The target is a DUF192 domain-containing protein from Sphingomonas, possibly a single domain of the full protein. Its binding site consists mostly of loops, with small contributions from a helix and a strand.

Target sequence: MLTLTIKSANGPHVFVVERAKTAAEQERGLMYRTDLKPDGGMLFWPYPADGGAPVNANFWMKNTPSPLDILYIRADRTIARIADNTVPFSEAPIPSGEPVGAVLELMGGRSAELGIAEGDRVTWDESAK

Starting design, a 90-residue minibinder: GYYNLTEEDYEEAFEEVKEIIENANSVEEWFEEISDYLSAVYKSYGITFDDDGRPYYPDGSLVEYSKEAIKFWNGLRKLVEKKKEEEKNQ

Modelled complex:
Amino acid sequence: MLTLTIKSANGPHVFVVERAKTAAEQERGLMYRTDLKPDGGMLFWPYPADGGAPVNANFWMKNTPSPLDILYIRADRTIARIADNTVPFSEAPIPSGEPVGAVLELMGGRSAELGIAEGDRVTWDESAK
Amino acid sequence: GYYNLTEEDYEEAFEEVKEIIENANSVEEWFEEISDYLSAVYKSYGITFDDDGRPYYPDGSLVEYSKEAIKFWNGLRKLVEKKKEEEKNQ
Repeated sequence: MLTLTIKSANGPHVFVVERAKTAAEQERGLMYRTDLKPDGGMLFWPYPADGGAPVNANFWMKNTPSPLDILYIRADRTIARIADNTVPFSEAPIPSGEPVGAVLELMGGRSAELGIAEGDRVTWDESAK
Repeated sequence: GYYNLTEEDYEEAFEEVKEIIENANSVEEWFEEISDYLSAVYKSYGITFDDDGRPYYPDGSLVEYSKEAIKFWNGLRKLVEKKKEEEKNQ
């Protein structure tokens, strides 16, 4: 678990999220999960898993029973794109539209509820495990 | 032609998902079968997805994240949680 903050026009928002670090963890993501909390989520970091240069990402909702917000995060830690309130179980790819260095999945609807927007800055403790 | 999703359609889909969970052998099998069923439902309505993952009917109108849809997804998640707990306690 790590603490993550999104700085929005409405002020900072704090989350305590799981980390998907390895390729296997990133492939699974939040598949099969039903226990996501409003201040929880999953940070896919580094993205790609091997820690290489940012790449375009394609995420999906395969085997994912909870709607999610998918936040694509640039290497400079700003939000590049938000796919909000994605459809559970959909296998349609959701592209980042540009190279990203991290991906954050939150409970569906949280971004809109808190006023989190593209361009907002995201910070987290880089010493997290 | 194709129809828009109704409250009755969501209720019917929920009963099918419930039956899948009751008859499947493992949590991962439940999810695979639910995913297959829902994909078939989307296809039967001609629903496609845009680059933001938003679902559209063939006429280009958005499949709304309605109160009925919210109820369905919340109910599904709770049912899965309940079945996971029952298996853990056996």

The binder's second and third helices face target Y32, T34, N63, P65 and F89, while its short strands and the loop between them meet the target from R81 to P95. All structures and binding effects are computed, not measured. Each variant is built on the current lead, initially the starting design, and compared with it. Swaps always refer to binder residues.

## Variant 1: I34Y + K84T

Binder I34, on helix 2, rests against target F89, and K84, on helix 3, hydrogen-bonds to the target Y32 backbone. In silico, the pair should lower affinity. No reliable complex emerges. Tyrosine may crowd F89, or threonine may fall short of Y32.

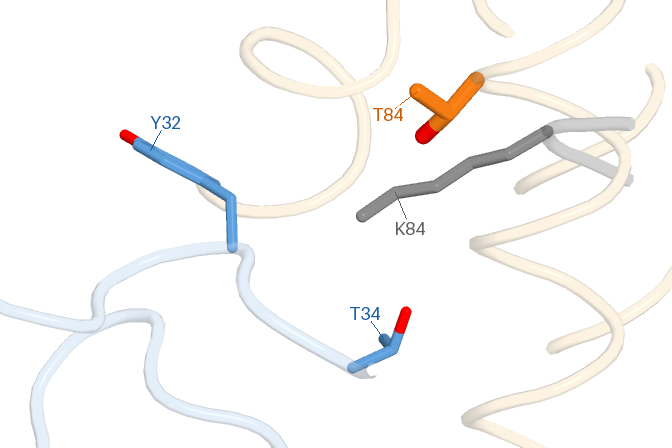
K84T near target Y32 and T34, with the old side chain gray, the new one orange and target residues blue. Each close-up shows one of several predicted models, with close polar atoms joined by dashes; the text goes by what most predictions agree on, which may be fewer bonds.

## Variant 2: G53P + R54M

On binder strand 2, G53 grazes target V87 and I94, and R54 forms a salt bridge with target D84. With both swaps, recognition is predicted to deteriorate. The binder's placement is uncertain. Methionine cannot form the salt bridge, and proline may distort the strand.

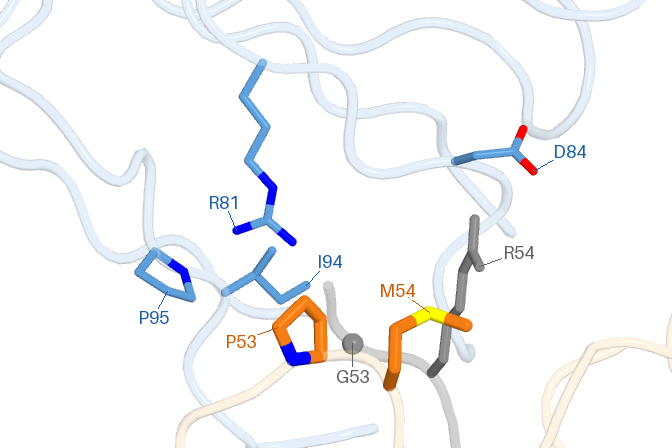
G53P + R54M near target R81, D84, I94 and P95.

## Variant 3: D51E + R54K

Binder loop residue D51 makes a backbone hydrogen bond to target R81 and lies against P95, while binder R54 pairs with target D84. For predicted binding, the combination is beneficial, and it becomes the current lead. E51 only brushes target R81, I94 and P95, but K54 keeps the salt bridge and adds a hydrogen bond to the D84 backbone. That bond may explain the gain, although neither swap is tested alone.

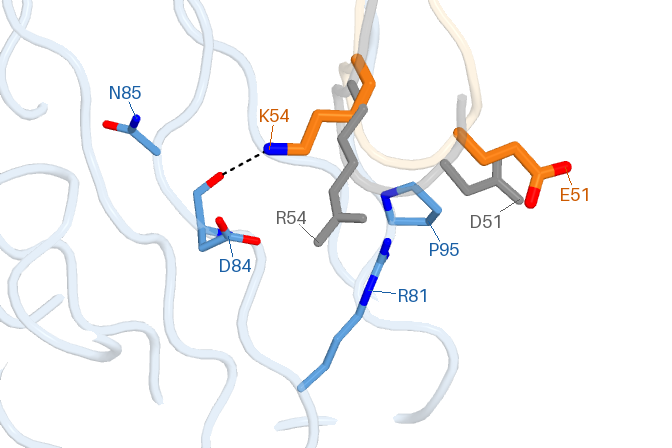
D51E + R54K near target R81, D84, N85 and P95.

## Variant 4: L76R

Binder L76, on helix 3, packs against target F89. Modelled binding under L76R is severely impaired, and no dependable pose remains. A long, charged side chain probably fits poorly among the nonpolar groups surrounding that ring.

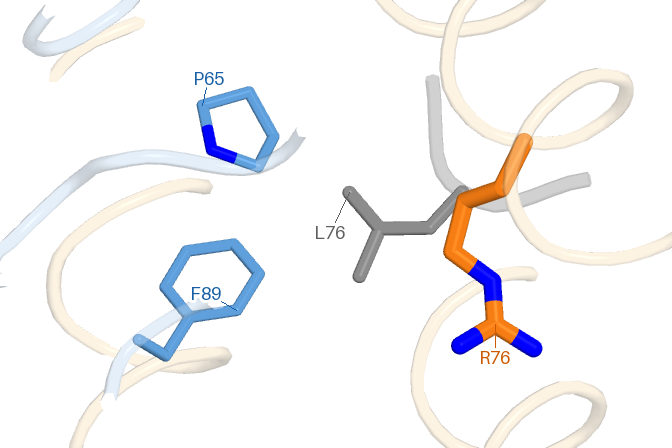
L76R near target P65 and F89.

## Variant 5: E81Q

Binder E81, on helix 3, has only slight contact with target T34. E81Q is predicted to make the binder neither tighter nor looser, and is not kept. The new amide hydrogen-bonds to T34, but an exposed bond may gain little over one to water.

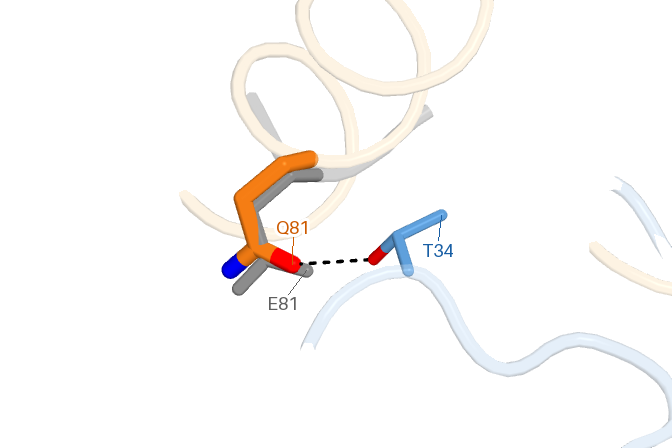
E81Q near target T34.

## Variant 6: F31Y + K84F

Binder F31, on helix 2, nestles among target Y32, N63, P65 and F89, and K84 bonds to the Y32 backbone. In silico, these swaps should sharply lower affinity. The complex cannot be modelled reliably. The added hydroxyl may find no room at position 31, and phenylalanine cannot replace lysine's hydrogen bond.

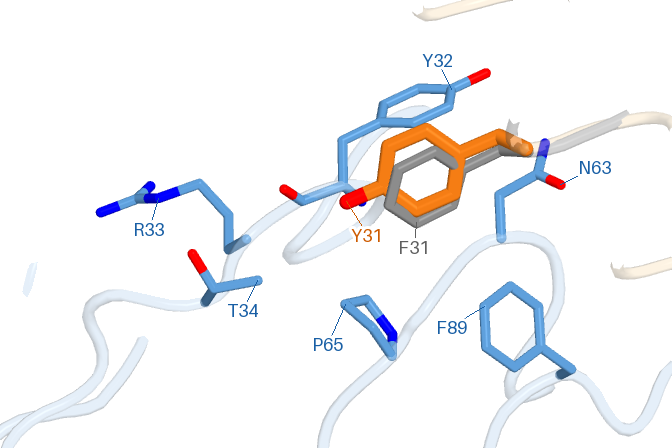
F31Y near target Y32, N63, P65 and F89.

## Variant 7: V27R + L38F

On binder helix 2, V27 touches target Y32 and L38 touches target F89. Should both be swapped, recognition is expected to deteriorate greatly. No clear binding mode results. Both replacements are larger and could crowd the target's aromatic rings, and arginine also brings charge to a nonpolar contact.

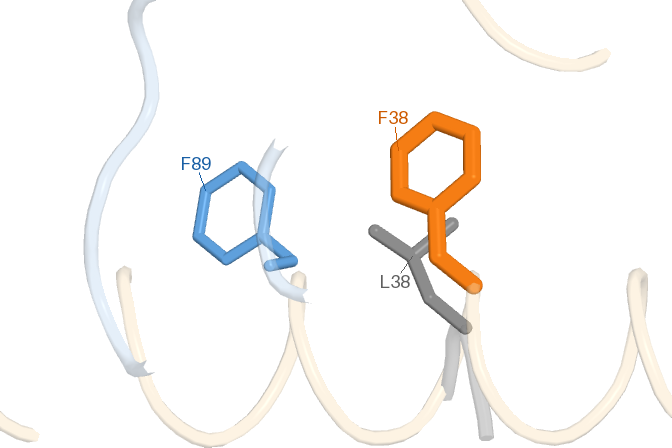
L38F near target F89.

## Variant 8: E32K + K54F

Binder E32, on helix 2, skims target N63, while K54 holds target D84 by a salt bridge and a hydrogen bond. For computed binding, the pair is highly detrimental, leaving the pose unresolved. Phenylalanine can make neither bond to D84, a plausible cause, though the charge reversal at 32 may contribute.

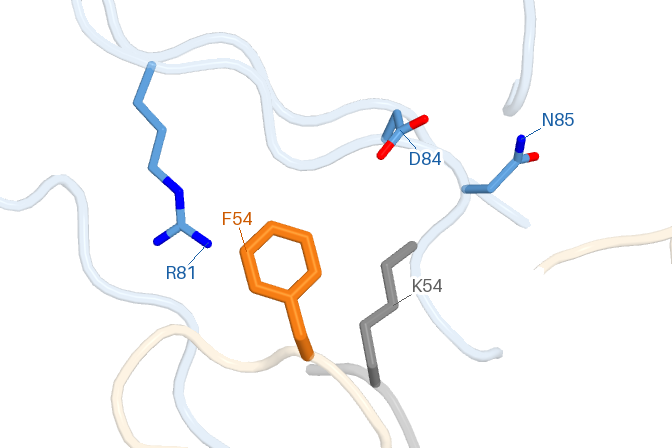
K54F near target R81, D84 and N85.

## Variant 9: I34T + E81N

Binder I34 lies against target F89, and binder E81 grazes target T34. Predicted binding under the two swaps is impaired, with no trustworthy pose. Threonine offers F89 less nonpolar surface, and asparagine has a shorter reach than glutamate. Either could matter.

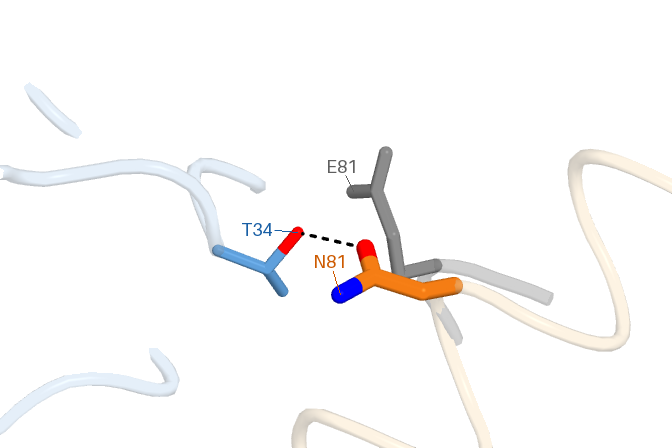
E81N near target T34.

## Variant 10: S35N

Binder S35, on helix 2, makes only light contact with target N63, F89 and E91 in the current lead. S35N is predicted to make the binder much tighter, and is carried forward. Asparagine hydrogen-bonds to target E91 and the backbones of N63 and F89, and packs against K62 and F89. Its amide, both donor and acceptor, appears well sized to bridge two target loops, outweighing the loosened contact between binder V27 and target Y32.

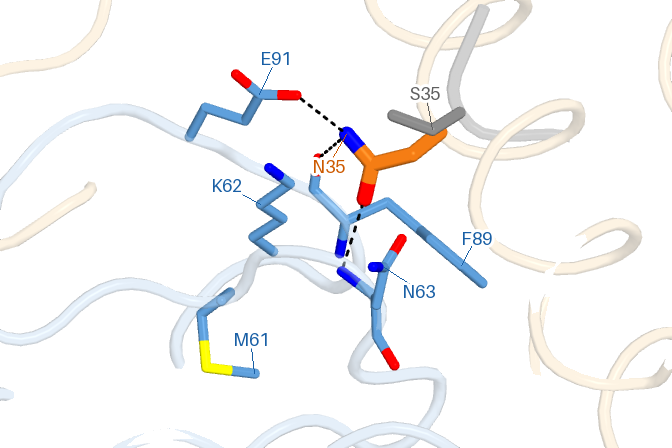
S35N near target K62, N63, F89 and E91.

## Variant 11: L38F

Binder L38, which sits against target F89, is now swapped alone. In silico, L38F should lower affinity. The new ring still meets F89, and binder Y42, Y65 and K84 gain contacts. However, binder N35 loses its bond to the F89 backbone, and R77 loses its hold on target P65. The extra bulk probably shifts the helices out of their better fit.

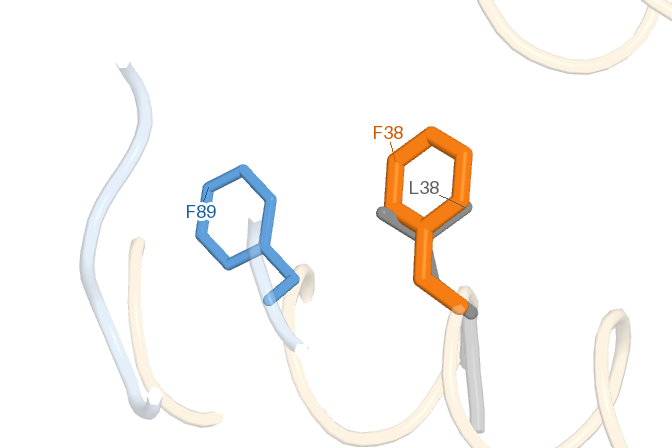
L38F near target F89.

## Variant 12: N35V + Y65F

Binder N35 bonds to target N63, F89 and E91, while binder loop residue Y65 brushes target P67 and N85. With these swaps, recognition is predicted to deteriorate steeply. No convincing complex forms. Valine's side chain cannot hydrogen-bond, which seems the likelier cause, but removal of the Y65 hydroxyl is not assessed separately.

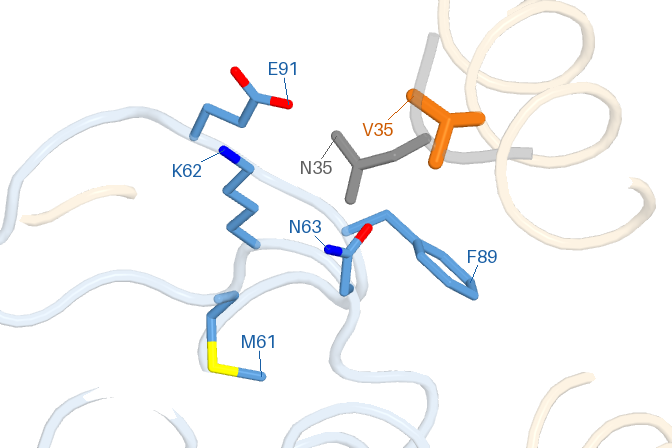
N35V near target K62, N63, F89 and E91.

## Variant 13: K84D

Binder K84 donates a hydrogen bond to the target Y32 backbone. For modelled binding, K84D is strongly detrimental. The short aspartate cannot donate that bond and only grazes target T34. Binder R77 also loses contact with target T34 and P65, and a new bond from binder E32 to target Y32 does not compensate. The lysine thus appears to anchor this end of helix 3.

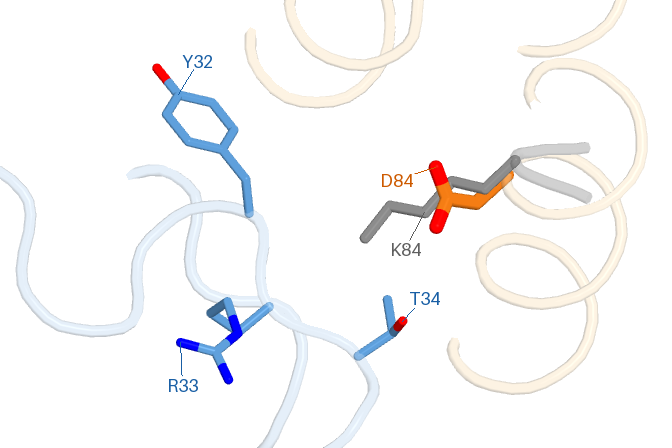
K84D near target Y32, R33 and T34.

## Variant 14: R77I

Binder R77, on helix 3, lies across target T34, P65 and S66 and hydrogen-bonds to the P65 backbone. Predicted binding under R77I is essentially preserved, and the current lead stays. Isoleucine still packs against T34 and P65, and binder K84 gains a bond to T34. These may offset the lost backbone bond.

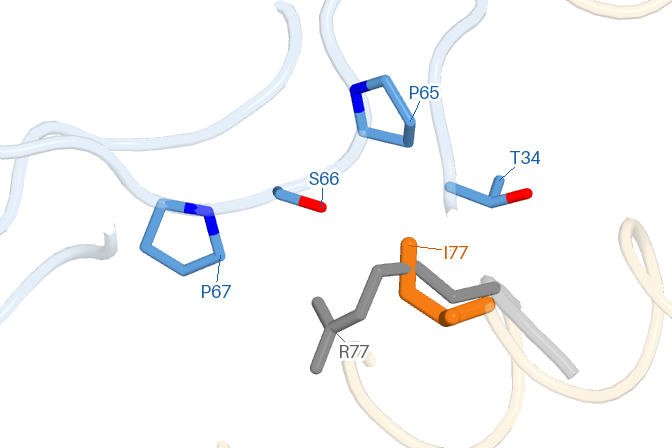
R77I near target T34, P65, S66 and P67.

## Variant 15: V27I + N35Y

Binder V27 lightly touches target Y32, and N35 bridges the target's N63 and F89 loops. The pair is predicted to make the binder looser. I27 packs against Y32, but Y35 merely rests on target E91, without asparagine's hydrogen bonds. The salt bridge from binder E28 to target R28 and the R77 bond to target P65 also disappear. These losses probably outweigh the added packing and the relief of a like-charge approach between binder D36 and target E91.

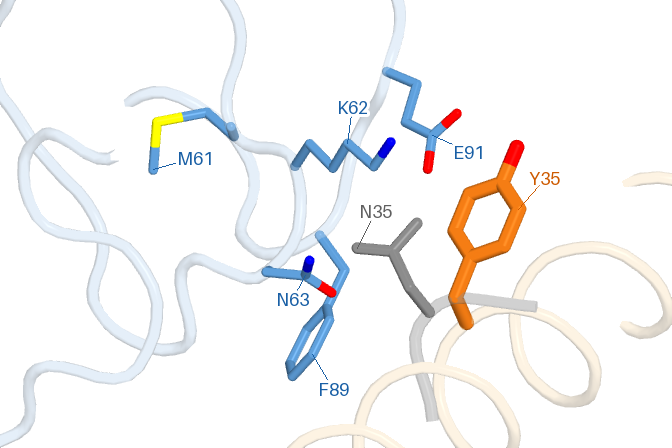
N35Y near target K62, N63, F89 and E91.

## Variant 16: F31Q + K84R

Binder F31 fills the space among target Y32, N63, P65 and F89, and K84 reaches the Y32 backbone. In silico, the swaps should greatly lower affinity. The docking is too uncertain to assign contacts. Arginine retains the positive charge, so losing the aromatic ring is the more obvious suspect, although neither effect is isolated.

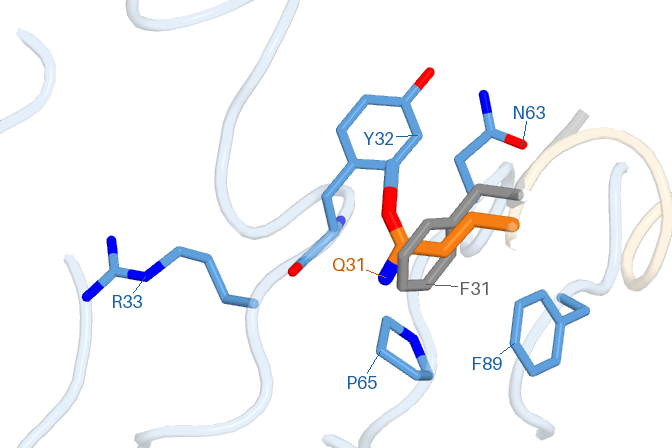
F31Q near target Y32, N63, P65 and F89.

## Variant 17: L38I + W73Y

Binder L38 contacts target F89, and W73, on helix 3, covers target P88 and F89. Should both swaps be made, recognition is expected to improve, and this variant becomes the current lead. I38 and Y73 touch the same target residues as their predecessors, so the contacts do not explain the gain. A subtly better fit around F89 is possible.

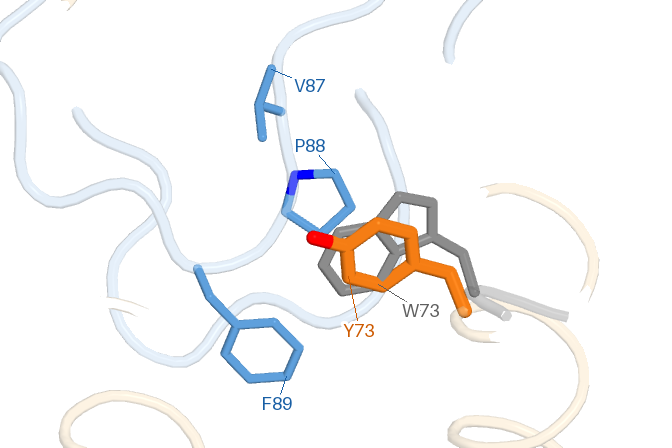
W73Y near target V87, P88 and F89.

## Variant 18: Y42W + D50N

Binder Y42, on helix 2, just reaches target V87, and D50, on strand 1, has no persistent target contact. For predicted binding, the pair is beneficial, and both swaps are kept. W42 spreads over target V87, F89 and S90, while N50 makes no lasting contact. The broader ring is the likely, though unproven, source of the gain. Binder N35 no longer packs against target K62, and binder D52 loses its salt bridge to target R81.

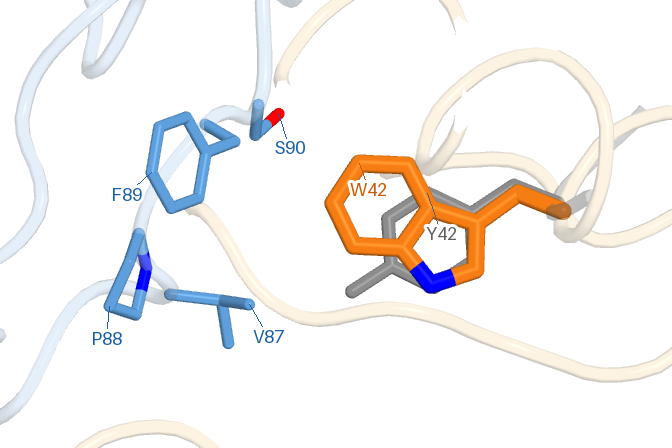
Y42W near target V87, P88, F89 and S90.

## Variant 19: S39Q + K84E

Binder S39, on helix 2, skims target F89 and E91, and K84 bonds to the target Y32 backbone. Computed binding under these swaps is impaired. Q39 bonds to the F89 backbone and packs against E91, and binder K54 gains a bond to the target N85 backbone. However, E84 only brushes target T34, and binder V27 slips off Y32. As with K84D, losing the lysine's bond is a likely cause.

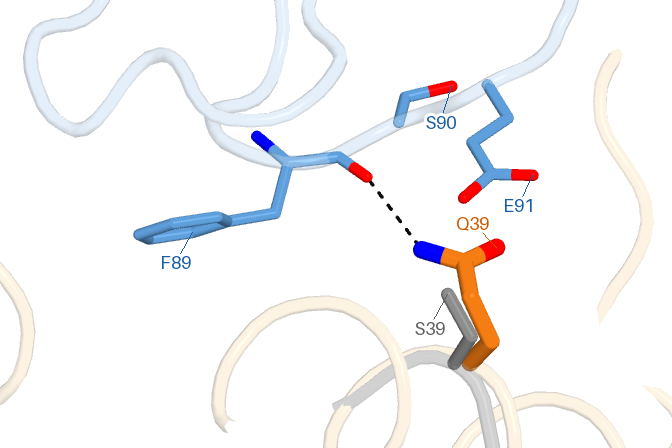
S39Q near target F89, S90 and E91.

## Final design

The best design is variant 18, which carries S35N + L38I + Y42W + D50N + D51E + R54K + W73Y. Its interface is modelled with confidence, and its predicted binding is far better than that of the starting design.

Final sequence: GYYNLTEEDYEEAFEEVKEIIENANSVEEWFEEINDYISAVWKSYGITFNEDGKPYYPDGSLVEYSKEAIKFYNGLRKLVEKKKEEEKNQ

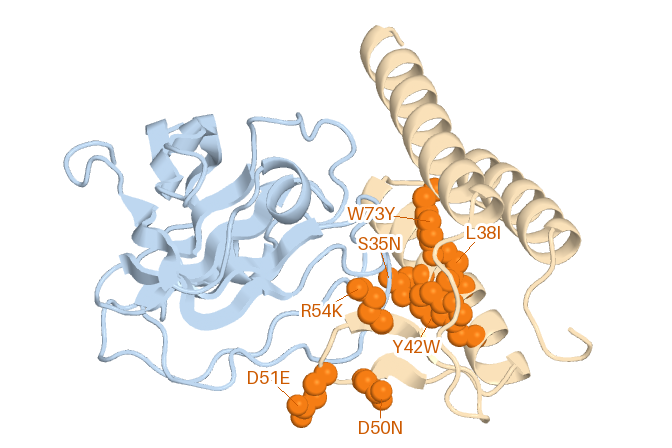
The final complex, with the target pale blue, the binder pale orange and side chains that differ from the start as orange spheres.

## What the target wants

The predictions favor a close, largely nonpolar enclosure of target F89 by binder F31, I34, I38, W42, Y73 and L76, with F49 and P55 against target V87. Tryptophan appears to suit position 42, whereas position 38 prefers an aliphatic side chain to phenylalanine, and arginine at 76 should be avoided. F31 and I34 are best retained, although their replacements come only in pairs.

Around this core, the predictions favor three polar anchors on the binder: asparagine at 35 to bridge the target N63 and F89 backbones, lysine at 54 to pair with target D84, and lysine at 84 to reach the target Y32 backbone. Every variant that replaces these residues fares worse, and an acid at binder position 84 is particularly suspect. Binder positions 77 and 81 are more permissive, accepting isoleucine and glutamine respectively. New contacts appear to offer little when they cost one of the anchors.